Mutations in a minibinder against a DUF86 domain-containing protein

The target was a DUF86 domain-containing protein with the sequence: MSEITDRDYLDHIREAVRRTVSYTEQMTYEEFLEDIKTQDAVVRNIEIIGEAIKNLSEELRNRYSEIQWKSMAGMRDKLIHHYFGVNFSIVWKVAKEELPEIIKLIEKIAEIEKKTG

The starting minibinder, 77 residues long, had the sequence: MSEERIQRLVDDFADFLREFGVSPPSREIWTSIIRETARELDEFIEAGEVTEEEAARDKEGFLNRAAQLLVRYRRAQ

Folding the sequences together gives this model.
């Protein structure tokens, strides 16, 4: 059984972002608030992204130290609201605004690491 | 919650819904939704699950809940 590499975790991030963008692309926020299955899927993918970022090696994160790795890994923590439940306005902003910018960074890193590795 | 604070939240809800592209209802329904959300919050405060100061600092969480209630209201129509 092969070990999970940085390349594998970068691929996990890329796929999770791709799914999230696909799920919400043709949807309004009002429709998102009605769609519990999509809500759950998006939150799950944000958790997958955060976990994959946490599993990237320290060496890779140091190589790209200009990136706010801790903030990106902690995206899930911003979504939780204890007394009203999940804050879906934040989930929506992560999906529509933050993830598209994050994927640009991740794809650039993946291409560079592919060439040097 | 004071009437003055409720009216401020009513105004803020308009901006919130506009930002997220949700069509606003009549002002009467809009105000009713904010009052319902305020009642829910007051219940959490009374139960000791959140302080009044903490709740006052979390306007975005309040308005998000109001939007959920609005969508629920519309589904029931």
């Amino acid at each position: 059984m092969s070990e999970i590499t940085d390349r594998d975790y970068l691929d996990h991030i890329r796929e999770a972002v791709r799914r999230t963008v696909s799920y919400t692309e043709q949807m309004t926020y009002e429709e998102f608030l009605e769609d519990i299955k999509t809500q759950d899927a998006v939150v799950r993918n944000i958790e997958i992204i955060g976990e994959a970022i946490k599993n990237l090696s320290e060496e890779l994160r140091n190589r790209y130290s200009e990136i706010q790795w801790k903030s990106m890994a902690g995206m899930r923590d911003k979504l939780i609201h204890h007394y009203f439940g999940v804050n879906f306005s934040i989930v929506w902003k992560v999906a529509k605004e933050e993830l598209p910018e994050i994927i640009k960074l991740i794809e650039k890193i993946a291409e560079i690491e592919k060439k040097t590795g | 919650m004071s009437e003055e604070r409720i009216q401020r939240l009513v105004d803020d809800f308009a901006d919130f819904l506009r930002e997220f592209g949700v069509s606003p209802p009549s002002r009467e329904i809009w105000t009713s939704i904010i009052r319902e959300t305020a009642r829910e919050l007051d219940e959490f405060i009374e139960a000791g699950e959140v302080t009044e100061e903490e709740a006052a600092r979390d306007k975005e969480g309040f308005l998000n809940r109001a939007a959920q209630l609005l969508v629920r209201y519309r589904r029931a129509q």

All structures and binding outcomes described here came from computational prediction rather than measurement.

The first design carried F62N in helix 4 of the binder, where the phenylalanine only grazed target F84. Predicted binding after F62N was far weaker than for the starting design, which remained the running best. The variant could not be placed reliably on the target. A small polar amide may have been a poor substitute for a hydrophobic side chain beside the target's aromatic ring.

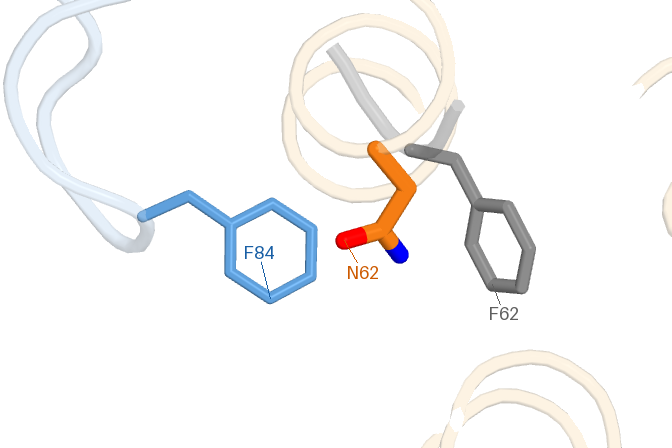
F62N beside target F84, with the variant laid onto the earlier design's pose, the old side chain in gray, the new one in orange and the target in blue. Only one of the repeated predictions is pictured each time, with dashes for its possible hydrogen bonds; the description keeps to bonds found in a majority of the models.

The next mutation, S23E, replaced a loop serine that lightly touched target E30. When it was put into the binder, predicted affinity held about level, and the mutation was not kept. The glutamate made no lasting target contact, so it may have pointed into solvent, away from the like charge of E30.

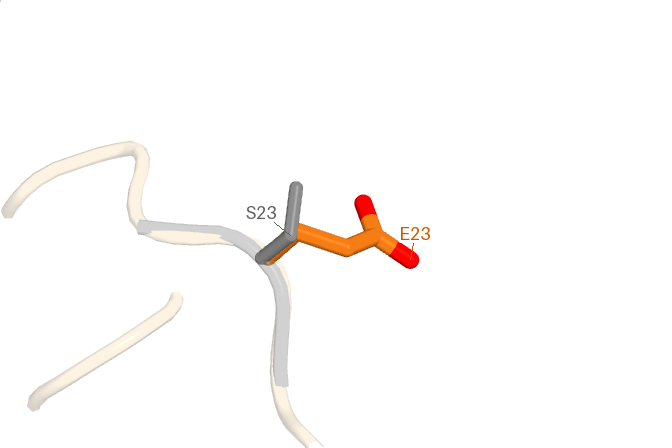
S23E in a binder loop, with no target residue near enough to be drawn.

In S23E+E43R, the same loop mutation was paired with a charge reversal at a helix 2 glutamate that had no steady target contact. With both made, modelled binding stayed roughly where it was, and neither was retained. Neither new side chain engaged the target. Binder E40 came to rest against target F84, and binder V71 against target E30, but these contacts brought no evident benefit.

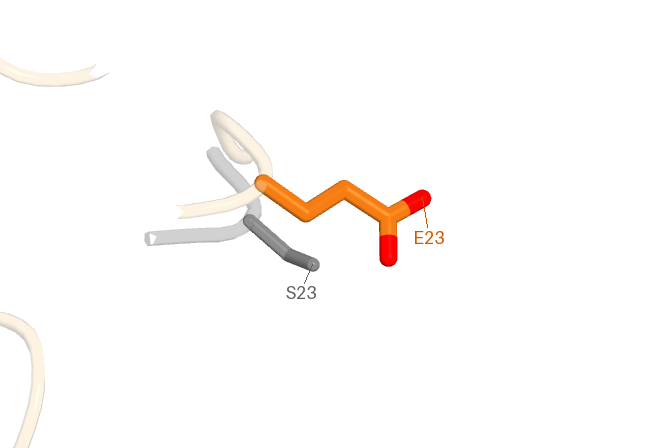
S23E from the S23E+E43R design, with no target residue within drawing distance.

E19K+F62Y changed the helix 1 glutamate that formed a salt bridge with target K93, and added a hydroxyl to the ring bordering target F84. The prediction was that the pair greatly reduced binding, and it was dropped. No dependable bound pose emerged. A lysine facing K93 could have turned attraction into repulsion, although its effect could not be separated from that of the tyrosine.

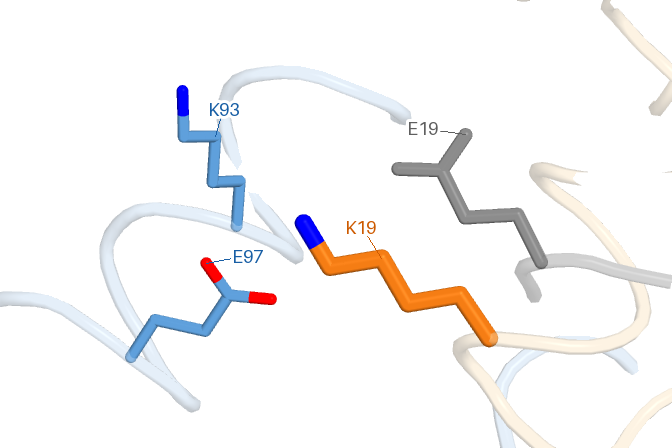
E19K with target K93 and E97.

F20Y+E60R altered binder F20 in helix 1, which lay against target Y29, S89, W92 and K93, and binder E60 in helix 4, which hydrogen-bonded to target S89. The binder bearing both was predicted to engage the target about as tightly as the running best, and was not adopted. Y20 kept the same neighbours, suggesting that the site had room for a hydroxyl. R60 lost the hydrogen bond and brought a positive charge near target K93. The mutations may each have been neutral or may have offset one another.

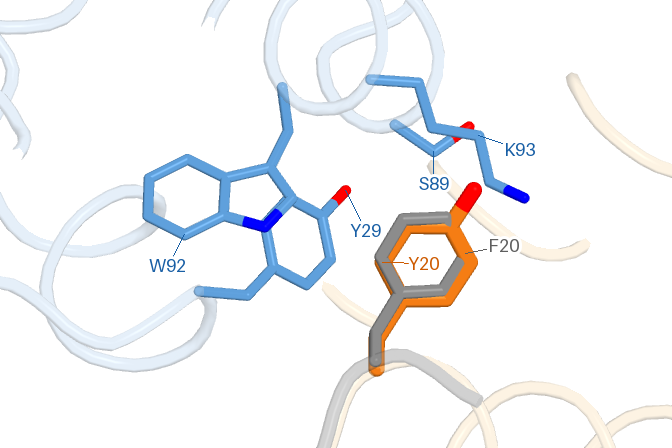
F20Y with target Y29, S89, W92 and K93.

V71Y replaced a helix 4 valine that sat against target L33 and E34. Computed binding after V71Y was much weaker, so the valine stayed. The variant had no well-defined position on the target, possibly because the space between the binder and target helices suited a compact side chain and could not take an aromatic ring.

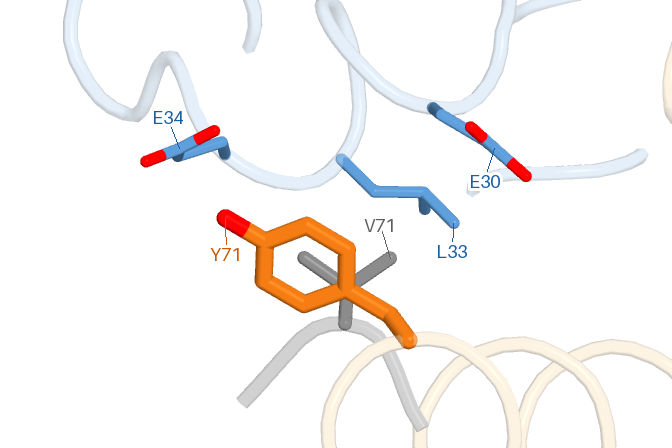
V71Y with target E30, L33 and E34.

W30R exchanged a tryptophan in helix 2 of the binder that made no persistent contact with the target. When it was introduced, predicted affinity rose, and this design became the running best. The arginine made no persistent contact either, so the contacts did not explain the gain. An indirect effect on the binder's fold or surface charge was possible.

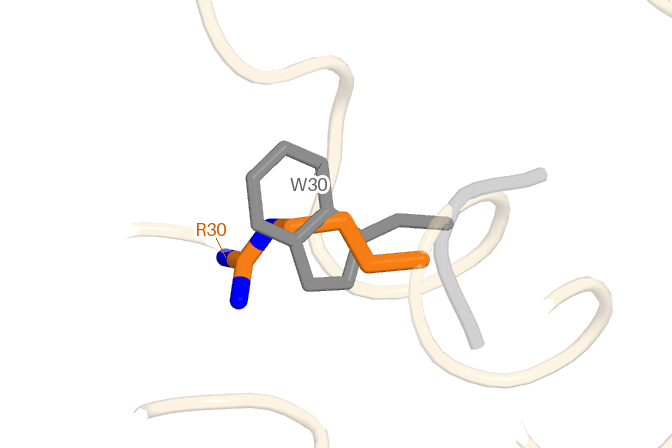
W30R in helix 2 of the binder, with no target residue close enough to appear.

On the W30R background, F62M returned to the phenylalanine at the edge of target F84. With this mutation made, modelled binding went up, and W30R+F62M became the running best. The methionine packed against F84, although a salt bridge that binder E60 had made with target K93 in the W30R design was lost. Methionine is hydrophobic, unlike asparagine, and more flexible than phenylalanine, which probably let it fit against the target ring.

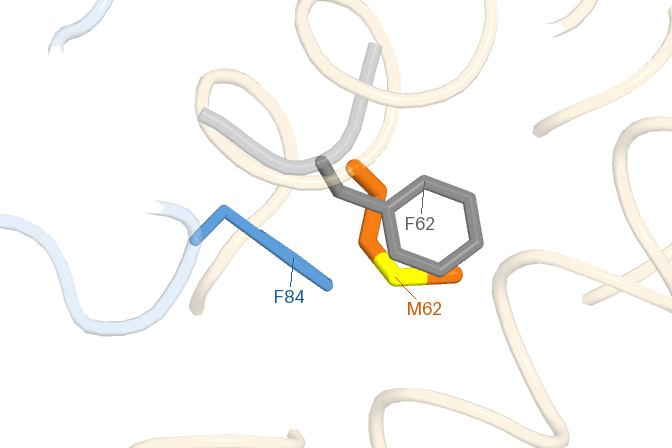
F62M with target F84.

D15E lengthened an acidic side chain in helix 1 that had no regular partner on the target. The prediction was that it did essentially nothing to binding, and the aspartate was kept. The glutamate also found no partner, consistent with a conservative change outside the interface.

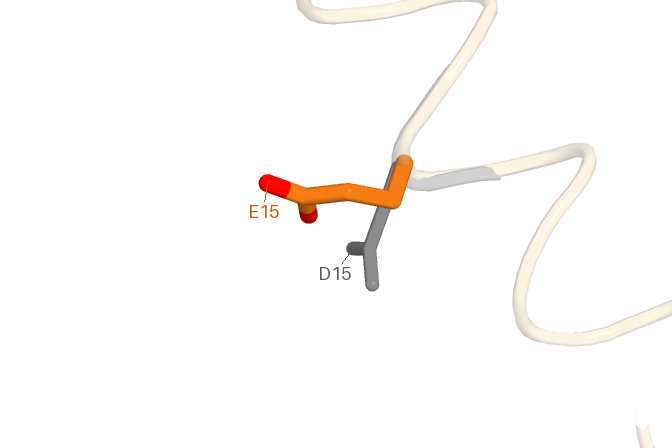
D15E in helix 1 of the binder, with no target residue near enough to be shown.

D58F+N64F replaced two polar binder residues. D58, in a loop, hydrogen-bonded to target H82 and Y83 and lay against Y83. N64, in helix 4, rested on target N87 and hydrogen-bonded to the backbone of target F88 and S89. The double mutant was predicted to engage the target far less tightly than the running best, and was discarded. Its bound position was uncertain. Phenylalanine side chains could supply none of those hydrogen bonds and added bulk, but either mutation or both could have been responsible.

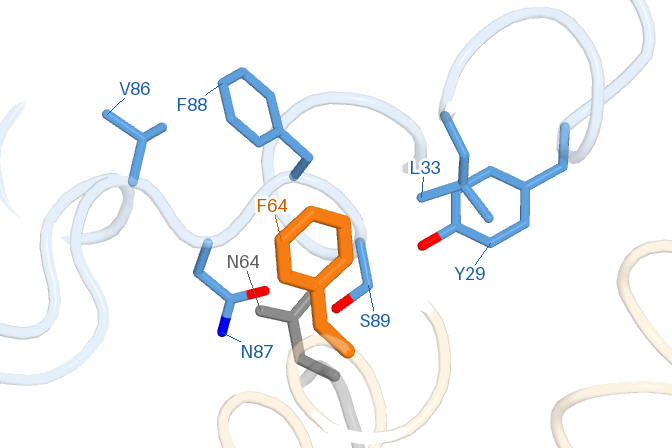
N64F with target Y29, L33, V86, N87, F88 and S89.

E60L+A67L put two leucines into helix 4, where binder E60 now lay against target I90 and binder A67 just reached target Y29 and L33. Predicted binding after the pair was far weaker, and neither was carried forward. No reliable complex was obtained. Loss of a polar group at position 60 and crowding at position 67 were both plausible causes, and this design did not distinguish them.

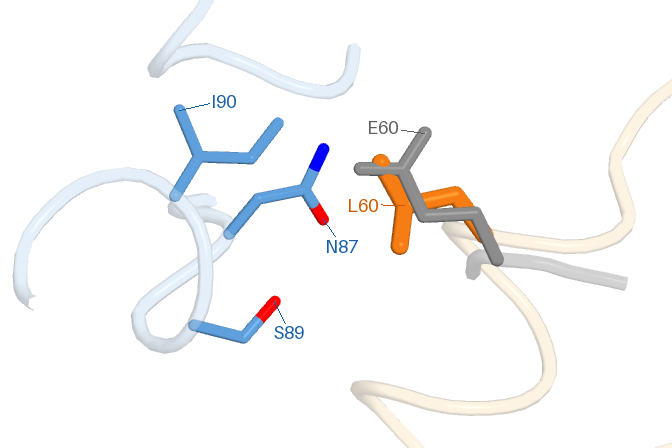
E60L with target N87, S89 and I90.

L41F enlarged a helix 2 leucine that leaned on target Y83. When it was put into the binder, expected affinity fell sharply, and the leucine was retained. The phenylalanine touched both target Y83 and F84, but binder M62 lost its packing against F84. The larger ring may have displaced a better-fitting contact, so that reaching more of the target was no advantage.

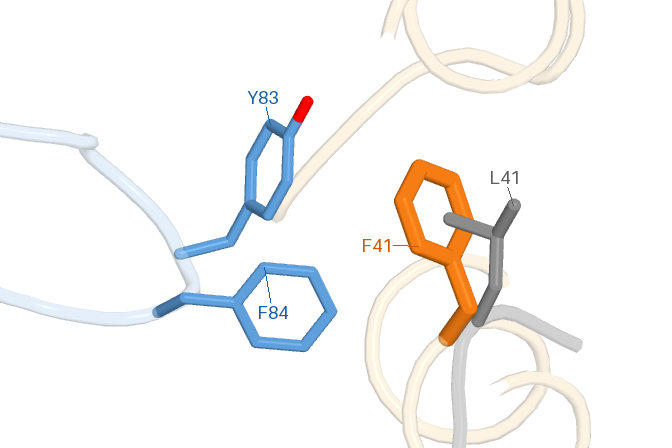
L41F with target Y83 and F84.

M62Y placed an aromatic ring where the helix 4 methionine had been nestled against target F84. With this change made, computed binding went down, and the methionine stayed. The tyrosine only skimmed F84, as the original phenylalanine had, and binder D58 no longer packed against target Y83. Across the residues tried at position 62, a flexible nonpolar chain appeared to fit better than a rigid ring or a short polar group.

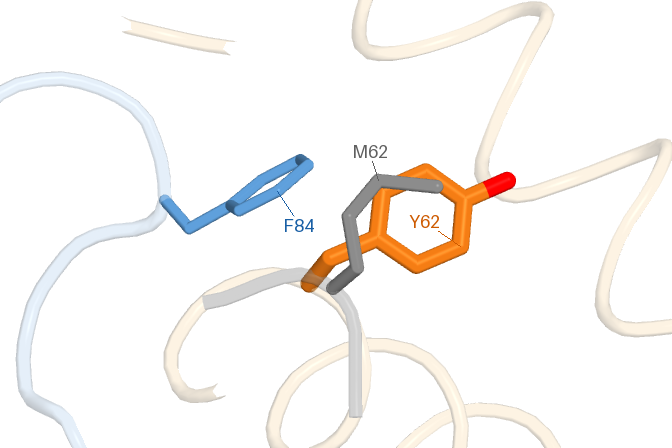
M62Y with target F84.

A67W substituted the largest side chain for the helix 4 alanine that brushed target Y29 and L33. It was predicted to reduce binding severely and was not kept. The variant took up no trustworthy pose. As the earlier design containing A67L had also hinted, the alanine's light contact may have reflected a narrow gap with little room to fill.

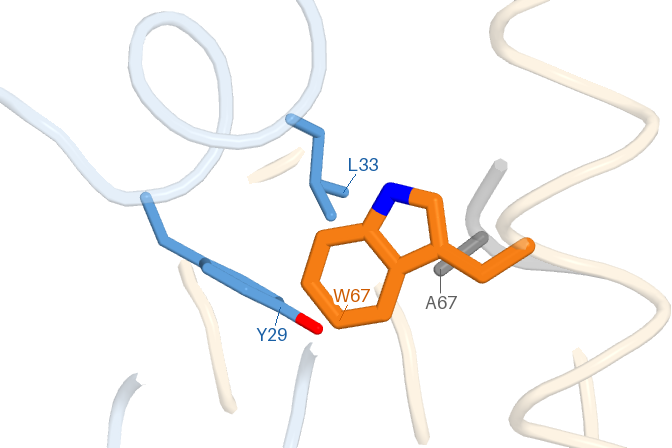
A67W with target Y29 and L33.

F44R+G61Q changed binder F44 in helix 2, which packed against target Y83 and F84, and binder G61 in helix 4, which made glancing contact with target H82 and F84. The binder bearing this pair was modelled as engaging the target less tightly than the running best, and was set aside. R44 still lay on Y83 and hydrogen-bonded to its backbone, but no longer packed against F84. Q61 made only marginal contact with target H81, Y83, F84 and N87. The new hydrogen bond may not have repaid the lost aromatic packing, though neither mutation was tested alone.

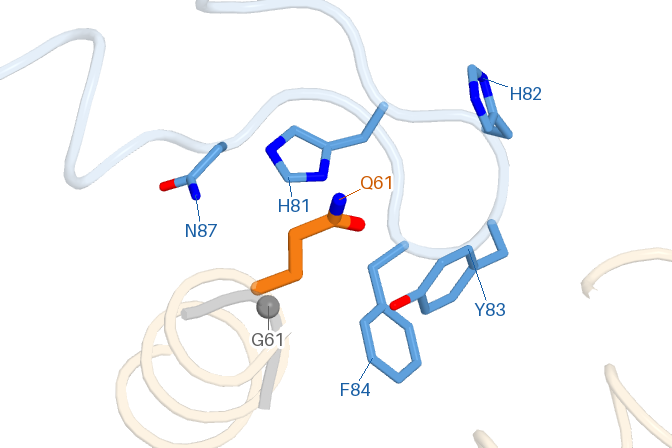
G61Q with target H81, H82, Y83, F84 and N87.

N64S+R74H altered two helix 4 residues: the asparagine that touched target N87 and hydrogen-bonded to the backbone of target F88 and S89, and the arginine that formed a salt bridge with target E30. Predicted binding after N64S+R74H was stronger, and both mutations joined the running best. S64 hydrogen-bonded to N87 and S89, including the S89 backbone, whereas H74 scarcely reached E30. Binder E60 also regained its hydrogen bond to target S89, and binder A67 settled against target Y29. The shorter serine may have let the helix approach more closely, but the gain could be credited only to the pair.

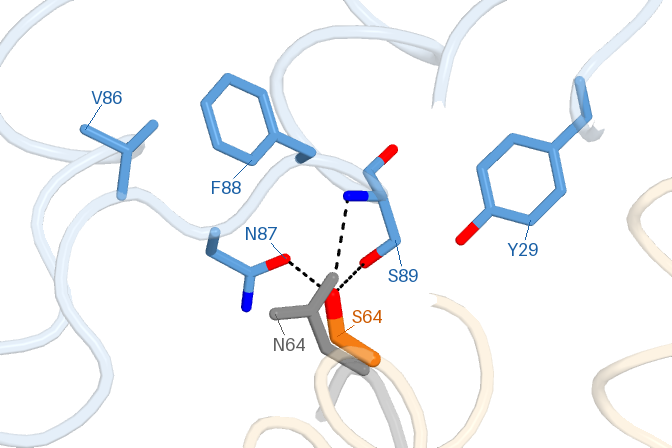
N64S with target Y29, V86, N87, F88 and S89.

F16T shortened a helix 1 side chain that rested on target S89. When it was introduced, modelled affinity fell steeply, and the phenylalanine was kept. The threonine had no stable target contact. Binder E60 lost its hydrogen bond to S89, binder S64 lost its bond to the S89 backbone, and binder A67 no longer packed against target Y29, although binder T37 gained contact with target F84. These scattered changes suggested that F16 helped hold helix 4 in position.

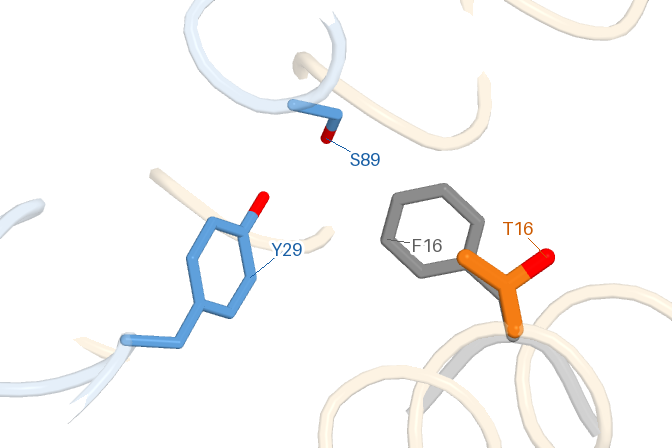
F16T with target Y29 and S89.

V50E put a negative charge in place of a loop valine that lay against target H82 and Y83. With this mutation made, predicted binding went down greatly, and the running best was unchanged. No convincing pose was found. Burying a carboxylate against these rings would probably have cost it its surrounding water without adequate compensation.

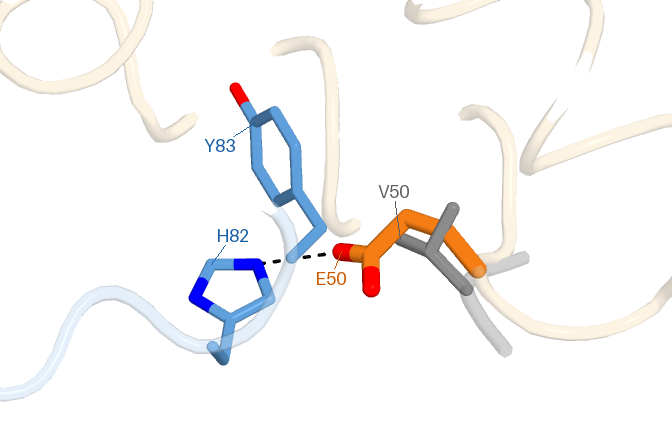
V50E with target H82 and Y83.

The best design overall carried W30R+F62M+N64S+R74H. It was predicted to bind far better than the starting design, and its interface was modelled with confidence. Its sequence was: MSEERIQRLVDDFADFLREFGVSPPSREIRTSIIRETARELDEFIEAGEVTEEEAARDKEGMLSRAAQLLVRYHRAQ

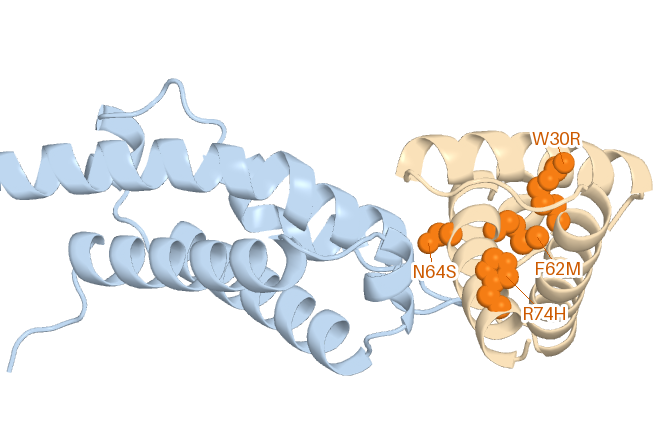
The whole final complex, with the target in pale blue, the binder in pale orange and the side chains that differ from the start as orange spheres.

Taken together, the predictions favored nonpolar side chains of closely matched shape around the target loop bearing H82, Y83 and F84. Binder L41, F44, V50 and M62 supplied these, while binder D58 hydrogen-bonded to target H81 and Y83 and binder R65 lay against F84. Near target N87 and S89, the preferred design used polar hydrogen-bonding side chains, a small serine at binder position 64 and a glutamate at 60, although arginine at 60 was tolerated alongside F20Y. Aromatic residues at binder positions 16 and 20 between them covered target S89, Y29, W92 and K93, and binder E19 paired with K93. Compact nonpolar residues, binder V22, A67 and V71, faced the target helix carrying Y29, E30, L33 and E34. Arginine was favored over tryptophan at binder position 30 despite making no steady contact, and the salt bridge from binder position 74 was dispensable in the presence of N64S.

The predictions disfavored aromatic bulk at binder positions 41, 67 and 71, a ring or a small polar residue at 62, a negative charge at 50, and loss of the ring at 16. On the less certain evidence of paired mutations, they also argued against a positive charge at 19, arginine at 44, and hydrophobic replacements for the polar residues at 58, 60 and 64.